The binder covers a mostly helical surface of the target, UniProt O67189, where hydrophobic side chains lie among many lysines and arginines. It is a 122-residue nanobody that reaches this surface chiefly through its three binding loops, CDR1, CDR2 and CDR3. All structures and outcomes here are computed, and none has been confirmed by experiment.

Target sequence: METTIFQFQKTFFTKPPKERVFVLHGEEQYLIRTFLSKLKEKYGENYTVLWGDEISEEEFYTALSETSIFGGSKEKAVVIYNFGDFLKKLGRKKKEKERLIKVLRNVKSNYVFIVYDAKLQKQELSSEPLKSVASFGGIVVANRLSKERIKQLVLKKFKEKGINVENDALEYLLQLTGYNLMELKLEVEKLIDYASEKKILTLDEVKRVAFSVSENVNVFEFVDLLLLKDYEKALKVLDSLISFGIHPLQIMKILSSYALKLYTLKRLEEKGEDLNKAMESVGIKNNFLKMKFKSYLKANSKEDLKNLILSLQRIDAFSKLYFQDTVQLLRDFLTSRLEREVVKNTSHGG

Starting nanobody: QVQLQESGGGLVQPGGSLRLSCAASGFTFSSYDMSWVRQAPGEGREWVSSISYSGGSTYYADSVKGRFTIARDNVKNTLYLLMDSLKSDDTAVYYCAKEDYDWDFSGYFDHWGQGTQVTVSS

This is the structural model for those sequences.
Amino acid sequence: METTIFQFQKTFFTKPPKERVFVLHGEEQYLIRTFLSKLKEKYGENYTVLWGDEISEEEFYTALSETSIFGGSKEKAVVIYNFGDFLKKLGRKKKEKERLIKVLRNVKSNYVFIVYDAKLQKQELSSEPLKSVASFGGIVVANRLSKERIKQLVLKKFKEKGINVENDALEYLLQLTGYNLMELKLEVEKLIDYASEKKILTLDEVKRVAFSVSENVNVFEFVDLLLLKDYEKALKVLDSLISFGIHPLQIMKILSSYALKLYTLKRLEEKGEDLNKAMESVGIKNNFLKMKFKSYLKANSKEDLKNLILSLQRIDAFSKLYFQDTVQLLRDFLTSRLEREVVKNTSHGG
Amino acid sequence: QVQLQESGGGLVQPGGSLRLSCAASGFTFSSYDMSWVRQAPGEGREWVSSISYSGGSTYYADSVKGRFTIARDNVKNTLYLLMDSLKSDDTAVYYCAKEDYDWDFSGYFDHWGQGTQVTVSS
């Protein structure tokens, strides 16, 4: 089965298909992330993440065939990151690859999602084990949304608030953000607040407001400071965002998206991919954002980014499963990171 | 207020055809993707077909692909489902659904019609 992630969501969350194994890949990683967020909400404690670069073969096969061990009737969602690294650990042994394909083909009770951090090339999709997965499971592509589709979403959001946007203002906003959905959300919400009384937006107003983002309220400023490891300033900006009424879930969504894109870019660099091309493959097309992501890549190792992703997943899980305060969990995370930096600098300066 | 009113259902023999219609009001119809979703007795809802806001893209569940055709008329604010080669498995209440999604693109049906019954029996 081959389908788009947009169609797949409609099928999976109403009447799931008979297939149990799915490959998620594509240029619009934001869509994959939102699908996985819904999946996590649906499965709760039955949502399991495996990191292909960290797990052993035995751990991997146990996670996939759990129902044979316990005979449980309750299905799980197993999400696999870094599957390419797992394949490298298996090596080129035909027998091990055949075993993997057999295990994947025989998944019965669980759903398995193999998540790629970029769009796969035709050659890669035609190679084992993905060729076999295409036959007994599904290939789900998250293609870039069309510019027309993104434009219609933005128009819809203004129209819902009764705001008329001049065409040149709208086109400027779309170009400024490079049609990036996460950034468009933030800029559109600011523009809606700005235009709440007059109900019209001109080009000059968009240029002023979209470039005049307050550092004290900007979620991207928080993400920037955190990714550049200025945890002290990041804590201050976090406090300002919360006092201004920014929802903690929005902060978590943006930070998680950036962390995953950065981790993906590290992996693509290891494969020898051109950085500019790699950035475009994960939806980073705006020159301003490209400059920012280059700085983030400089400041963070692959291990730093993996640990950040894991920490954000734990924060999200604890806030939902144990009803803990998302803001306090995020503050505790930042405080812990700041304390580690102090200890590190003191011991080196010693 | 968003309103969706389905019509065109009825009793048909296997192999027969029906055309469902959905009259939409209370929103800018041409700005939204639309879907047909069905529910057989004692079962959950099953997505059947979707059409993009412009009508330029159509999508079908495997169970109906090649037999059903979705269409829209953005001038009349009407959604259609042309059903050919009907089977007993197609017996269900068919709902017109307005698609919506937020910035996170979680994709959901935010408004539904009351449904129209389609019964396929010999």

## Step 1: Positions 53 and 57

Does the Y53D, S57H variant outperform the starting design? No, it is predicted to underperform. In CDR2, Tyr53 originally rests against the target's Gln152, while Ser57 has no stable partner. The variant cannot be placed reliably, so contacts cannot explain the decline.

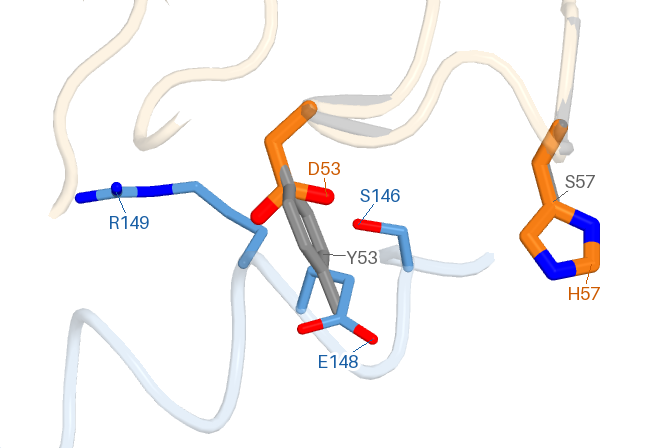
Y53D and S57H near target Ser146, Glu148 and Arg149, with the old binder overlaid on the new pose, old side chains gray, new ones orange and target residues blue. These views use one predicted model apiece and draw its polar contacts as dashes; the text counts only contacts that most of the models share.

## Step 2: Adding position 106

If we introduce Y53D, S57H and S106D, should we expect improvement? No, expect no meaningful change. In a shifted pose, Asp53 has no lasting contact, His57 meets target Glu2 and Thr4, and CDR3's Asp106 forms a salt bridge with target Lys38, which serine only leaned against. That charge pair may offset the previous step's loss, but the starting sequence remains the working design.

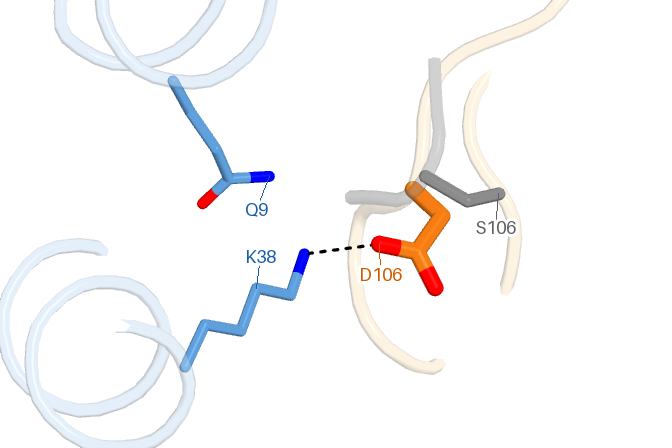
S106D near target Gln9 and Lys38, with the old binder overlaid on the new pose.

## Step 3: Two glutamines

How does binding shift with Y59Q and D102Q? Predicted binding shifts downward. CDR2's Tyr59 lies against target Gln7, and CDR3's Asp102 pairs with target Lys157. Glutamine offers neither ring nor charge, so either loss could matter, but the variant yields no dependable pose.

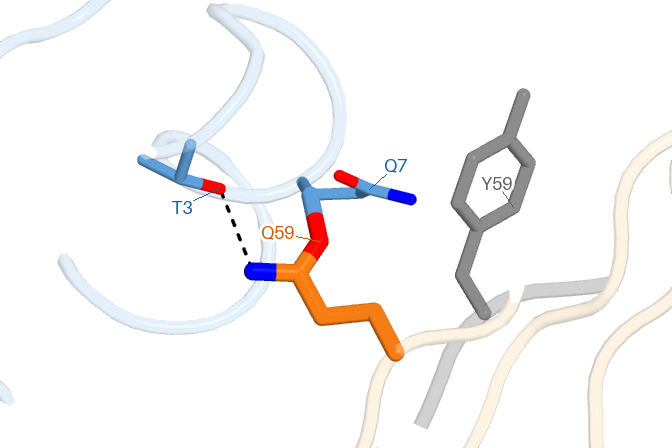
Y59Q beside target Thr3 and Gln7.

## Step 4: Positions 50 and 53

How would S50Y and Y53D change engagement? They greatly strengthen it in the model, and both enter the working design. Ser50's hydrogen bond to target Lys10 gives way to a tyrosine that touches target Thr4 and hydrogen-bonds to Asn143. Asp53 only grazes target Ser146. The nanobody repositions, bringing CDR1 against target Ser146, Glu148 and Arg149, so the gain may belong to the whole new arrangement.

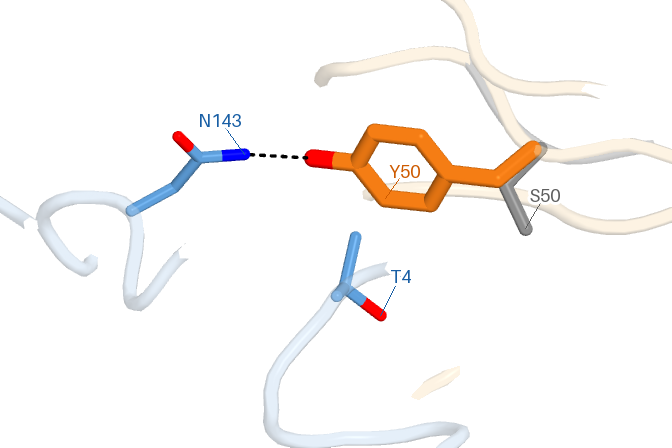
S50Y with target Thr4 and Asn143, the old binder overlaid on the new pose.

## Step 5: Positions 57 and 109

Is it fair to say that S57D with F109W beats the working design? No, the prediction is that it probably falls short. Asp57 turns a faint contact with target Asn143 into a hydrogen bond. In CDR3, however, Phe109 touches target Phe6 and Lys10, while tryptophan keeps only Lys10, perhaps because the larger ring fits less well.

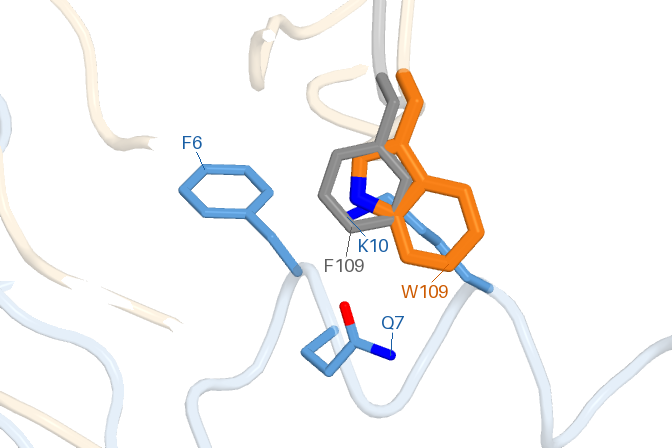
F109W near target Phe6, Gln7 and Lys10.

## Step 6: Positions 55, 101 and 107

Should we expect G55S, Y101F and G107A to help? No, expect a decline. CDR2's position 55 stays unengaged. In CDR3, Phe101 exchanges target Leu31 for Leu153, and Ala107 settles on target Phe6, which glycine only brushed. Polar contacts also rearrange, including loss of the salt bridge from binder Asp33 to target Arg149, but no single cause stands out.

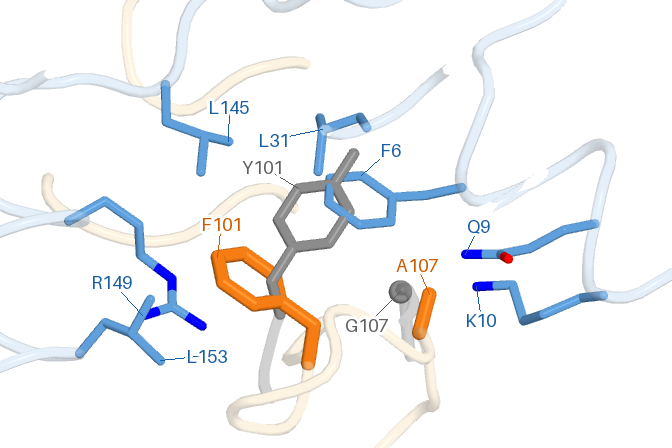
Y101F and G107A among target Phe6, Lys10, Leu31, Leu145 and Leu153.

## Step 7: Neighbors in CDR3

Which way does binding move with D100E and Y101F? It moves downward in the prediction. Glu100 forms a salt bridge with target Arg149, which aspartate scarcely reached, and Phe101 again trades target Leu31 for Leu153. The cost may lie elsewhere: binder Tyr50 loses its hydrogen bond to target Asn143, and framework Lys65 its salt bridge to target Glu2.

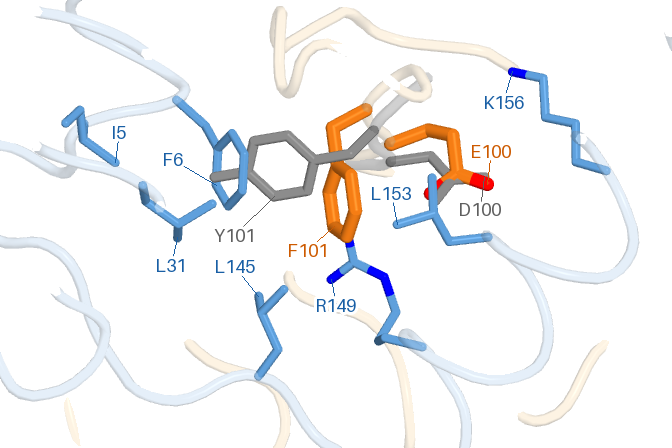
D100E and Y101F near target Phe6, Arg149, Leu153 and Lys156.

## Step 8: Positions 33 and 50

What would D33W and Y50S do to engagement? They are predicted to weaken it sharply. CDR1 gives up Asp33's salt bridge to target Arg149, and CDR2 loses the tyrosine that meets target Thr4 and Asn143. No reliable pose emerges, and either substitution could be responsible.

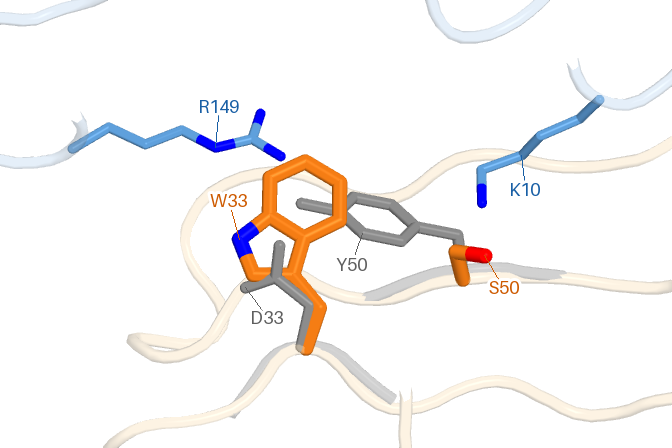
D33W and Y50S near target Lys10 and Arg149, with the old binder overlaid on the new pose.

## Step 9: Four CDR3 substitutions

Do D100E, Y101F, S106T and G107A together outperform the working design? Yes, they are predicted to, and all are kept. Glu100 turns glancing contacts into salt bridges with target Arg149 and Lys156, while Phe101 sits among target Phe6, Leu145, Arg149 and Leu153. Thr106 gives up serine's hydrogen bond to target Lys38, which now bonds with binder Asp104 through a backbone contact. Ala107 nestles against target Phe6 and Lys10 and gains a backbone hydrogen bond with Gln9.

All but S106T appeared in losing variants, so either threonine matters or the substitutions work best together, perhaps by reseating the loop.

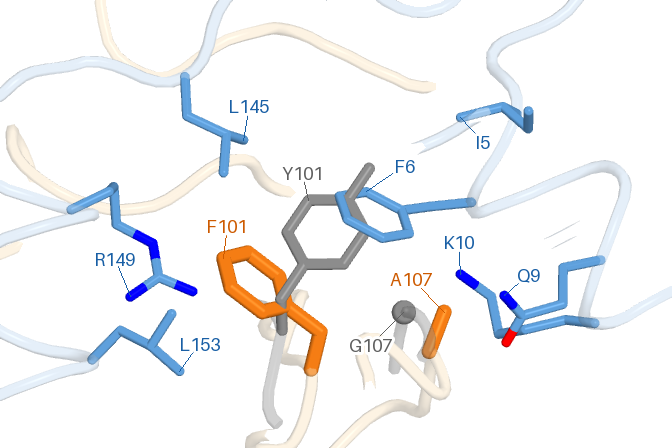
Y101F and G107A with target Phe6, Gln9, Lys10, Leu145 and Leu153.

## Step 10: A substitution in each loop

If we make D33M, S57E and K98R, should the binder improve? No, expect much the same. Met33 reaches target Phe6 and Leu145, where Asp33 now lacks a steady partner. Glu57 firms up serine's light touch on target Asn143 and pairs with Lys119. Position 98, at the base of CDR3, stays unengaged. The contacts do not explain why these additions bring no gain.

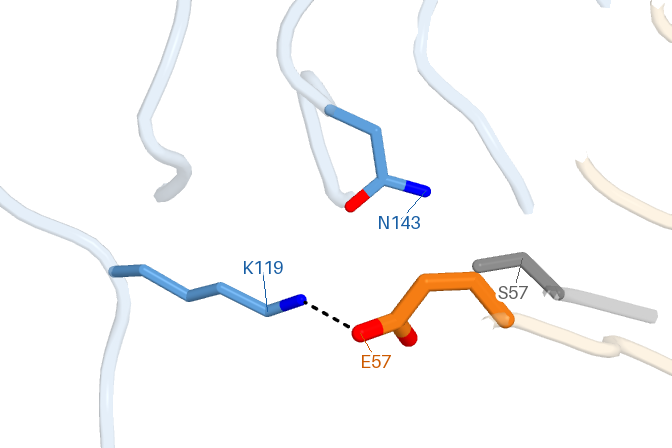
S57E beside target Lys119 and Asn143.

## Step 11: Positions 33 and 57

Does binding shift at all with D33E and S57E? Modelled binding holds about level. These largely idle positions gain salt bridges, Glu33 to target Arg149 and Glu57 to target Lys119. Losses elsewhere, including binder Asp53's hydrogen bond to target Ser146, may cancel the benefit.

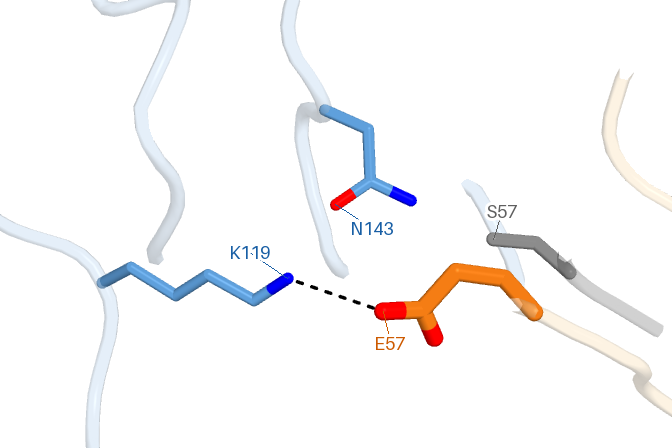
S57E with target Lys119 and Asn143.

## Step 12: Two longer acids

How would D33E and D104E affect engagement? They strengthen it slightly in the model, and both are carried forward. Glu33's extra methylene lets it reach target Arg149. In CDR3, Glu104 keeps aspartate's backbone hydrogen bond with target Lys38 and salt bridge with Lys185, but approaches the target's like-charged Glu189. The new bridge is a plausible source of the gain, although it brought none alongside S57E.

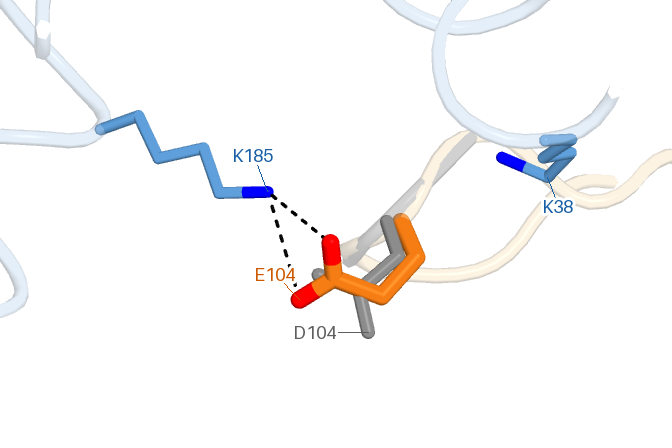
D104E with target Lys38 and Lys185.

## Step 13: Leucine at 59

Is Y59L an advance on the working design? No, it is predicted to do worse. Tyr59 spreads across the target's strand residues Glu2, Thr3, Thr4 and Val141 and hydrogen-bonds to Asn143. Leucine retains only the threonines, suggesting that this patch suits a broad ring with a polar tip.

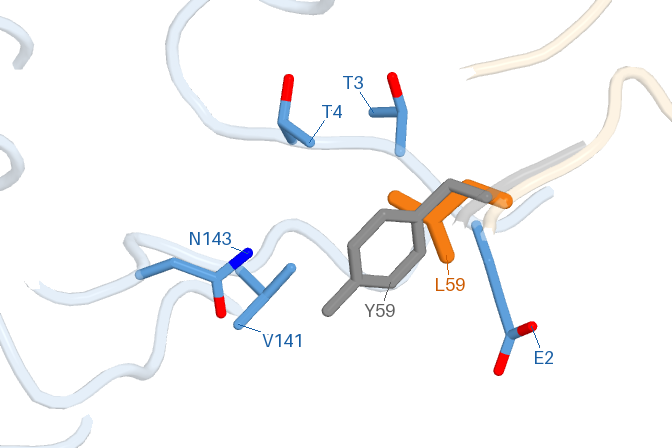
Y59L against target Glu2, Thr3, Thr4, Val141 and Asn143.

## Step 14: Tryptophan at 100

Should we expect a better binder from E100W? No, a decline is expected. Tryptophan lies against target Gln152, Leu153 and Lys156 but sacrifices glutamate's salt bridge with Arg149. On this basic helix, complementary charge seems worth more than bulk.

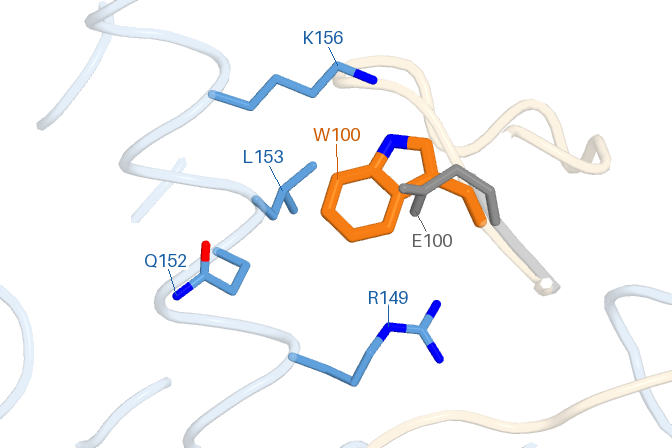
E100W near target Arg149, Gln152, Leu153 and Lys156.

## Step 15: Positions 57 and 98

How does binding respond to S57E and K98R? Predicted binding stays about where it is. Glu57 replaces a faint contact with target Asn143 with a salt bridge to Lys119, and neither side chain at binder position 98 holds the target. The bridge again brings no clear gain, possibly because pairing these charges only just repays the cost of shedding their water.

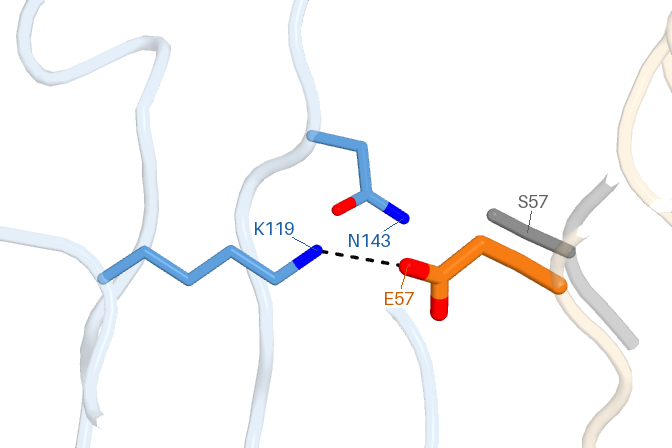
S57E near target Lys119 and Asn143.

## What this target wants

The best design comes from step 12 and is predicted to bind far better than the start. It carries D33E, S50Y, Y53D, D100E, Y101F, D104E, S106T and G107A.

Final nanobody: QVQLQESGGGLVQPGGSLRLSCAASGFTFSSYEMSWVRQAPGEGREWVSYISDSGGSTYYADSVKGRFTIARDNVKNTLYLLMDSLKSDDTAVYYCAKEEFDWEFTAYFDHWGQGTQVTVSS

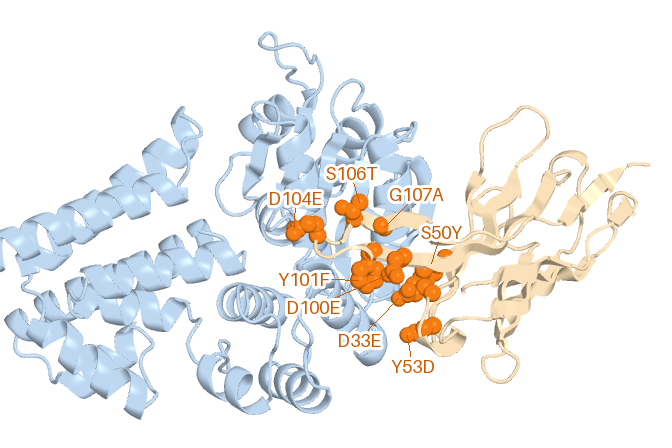
The final complex, with the target pale blue, the binder pale orange and side chains that differ from the start as orange spheres.

The predictions favor an aromatic CDR3 over the target's hydrophobic patch around Phe6, Leu31, Leu153 and Val188. Binder Phe101, Trp103 and Phe105 cover it, though the last two were never varied, with a small Ala107 alongside. In CDR2, they favor tyrosines at 50 and 59, lying on the target's strands.

Around this core, the favored design sets acids against target bases: Glu33 and Glu100 with Arg149, Glu99 with Lys10, and Glu104 with Lys185. Binder Asp53 adds a hydrogen bond to target Ser146.

The predictions argue against leucine at binder position 59, tryptophan at 100, and especially D33W combined with Y50S. Glutamate at 57 offers no clear benefit despite its salt bridge. Every predicted gain comes from several substitutions at once, so each side chain is best judged together with its partners.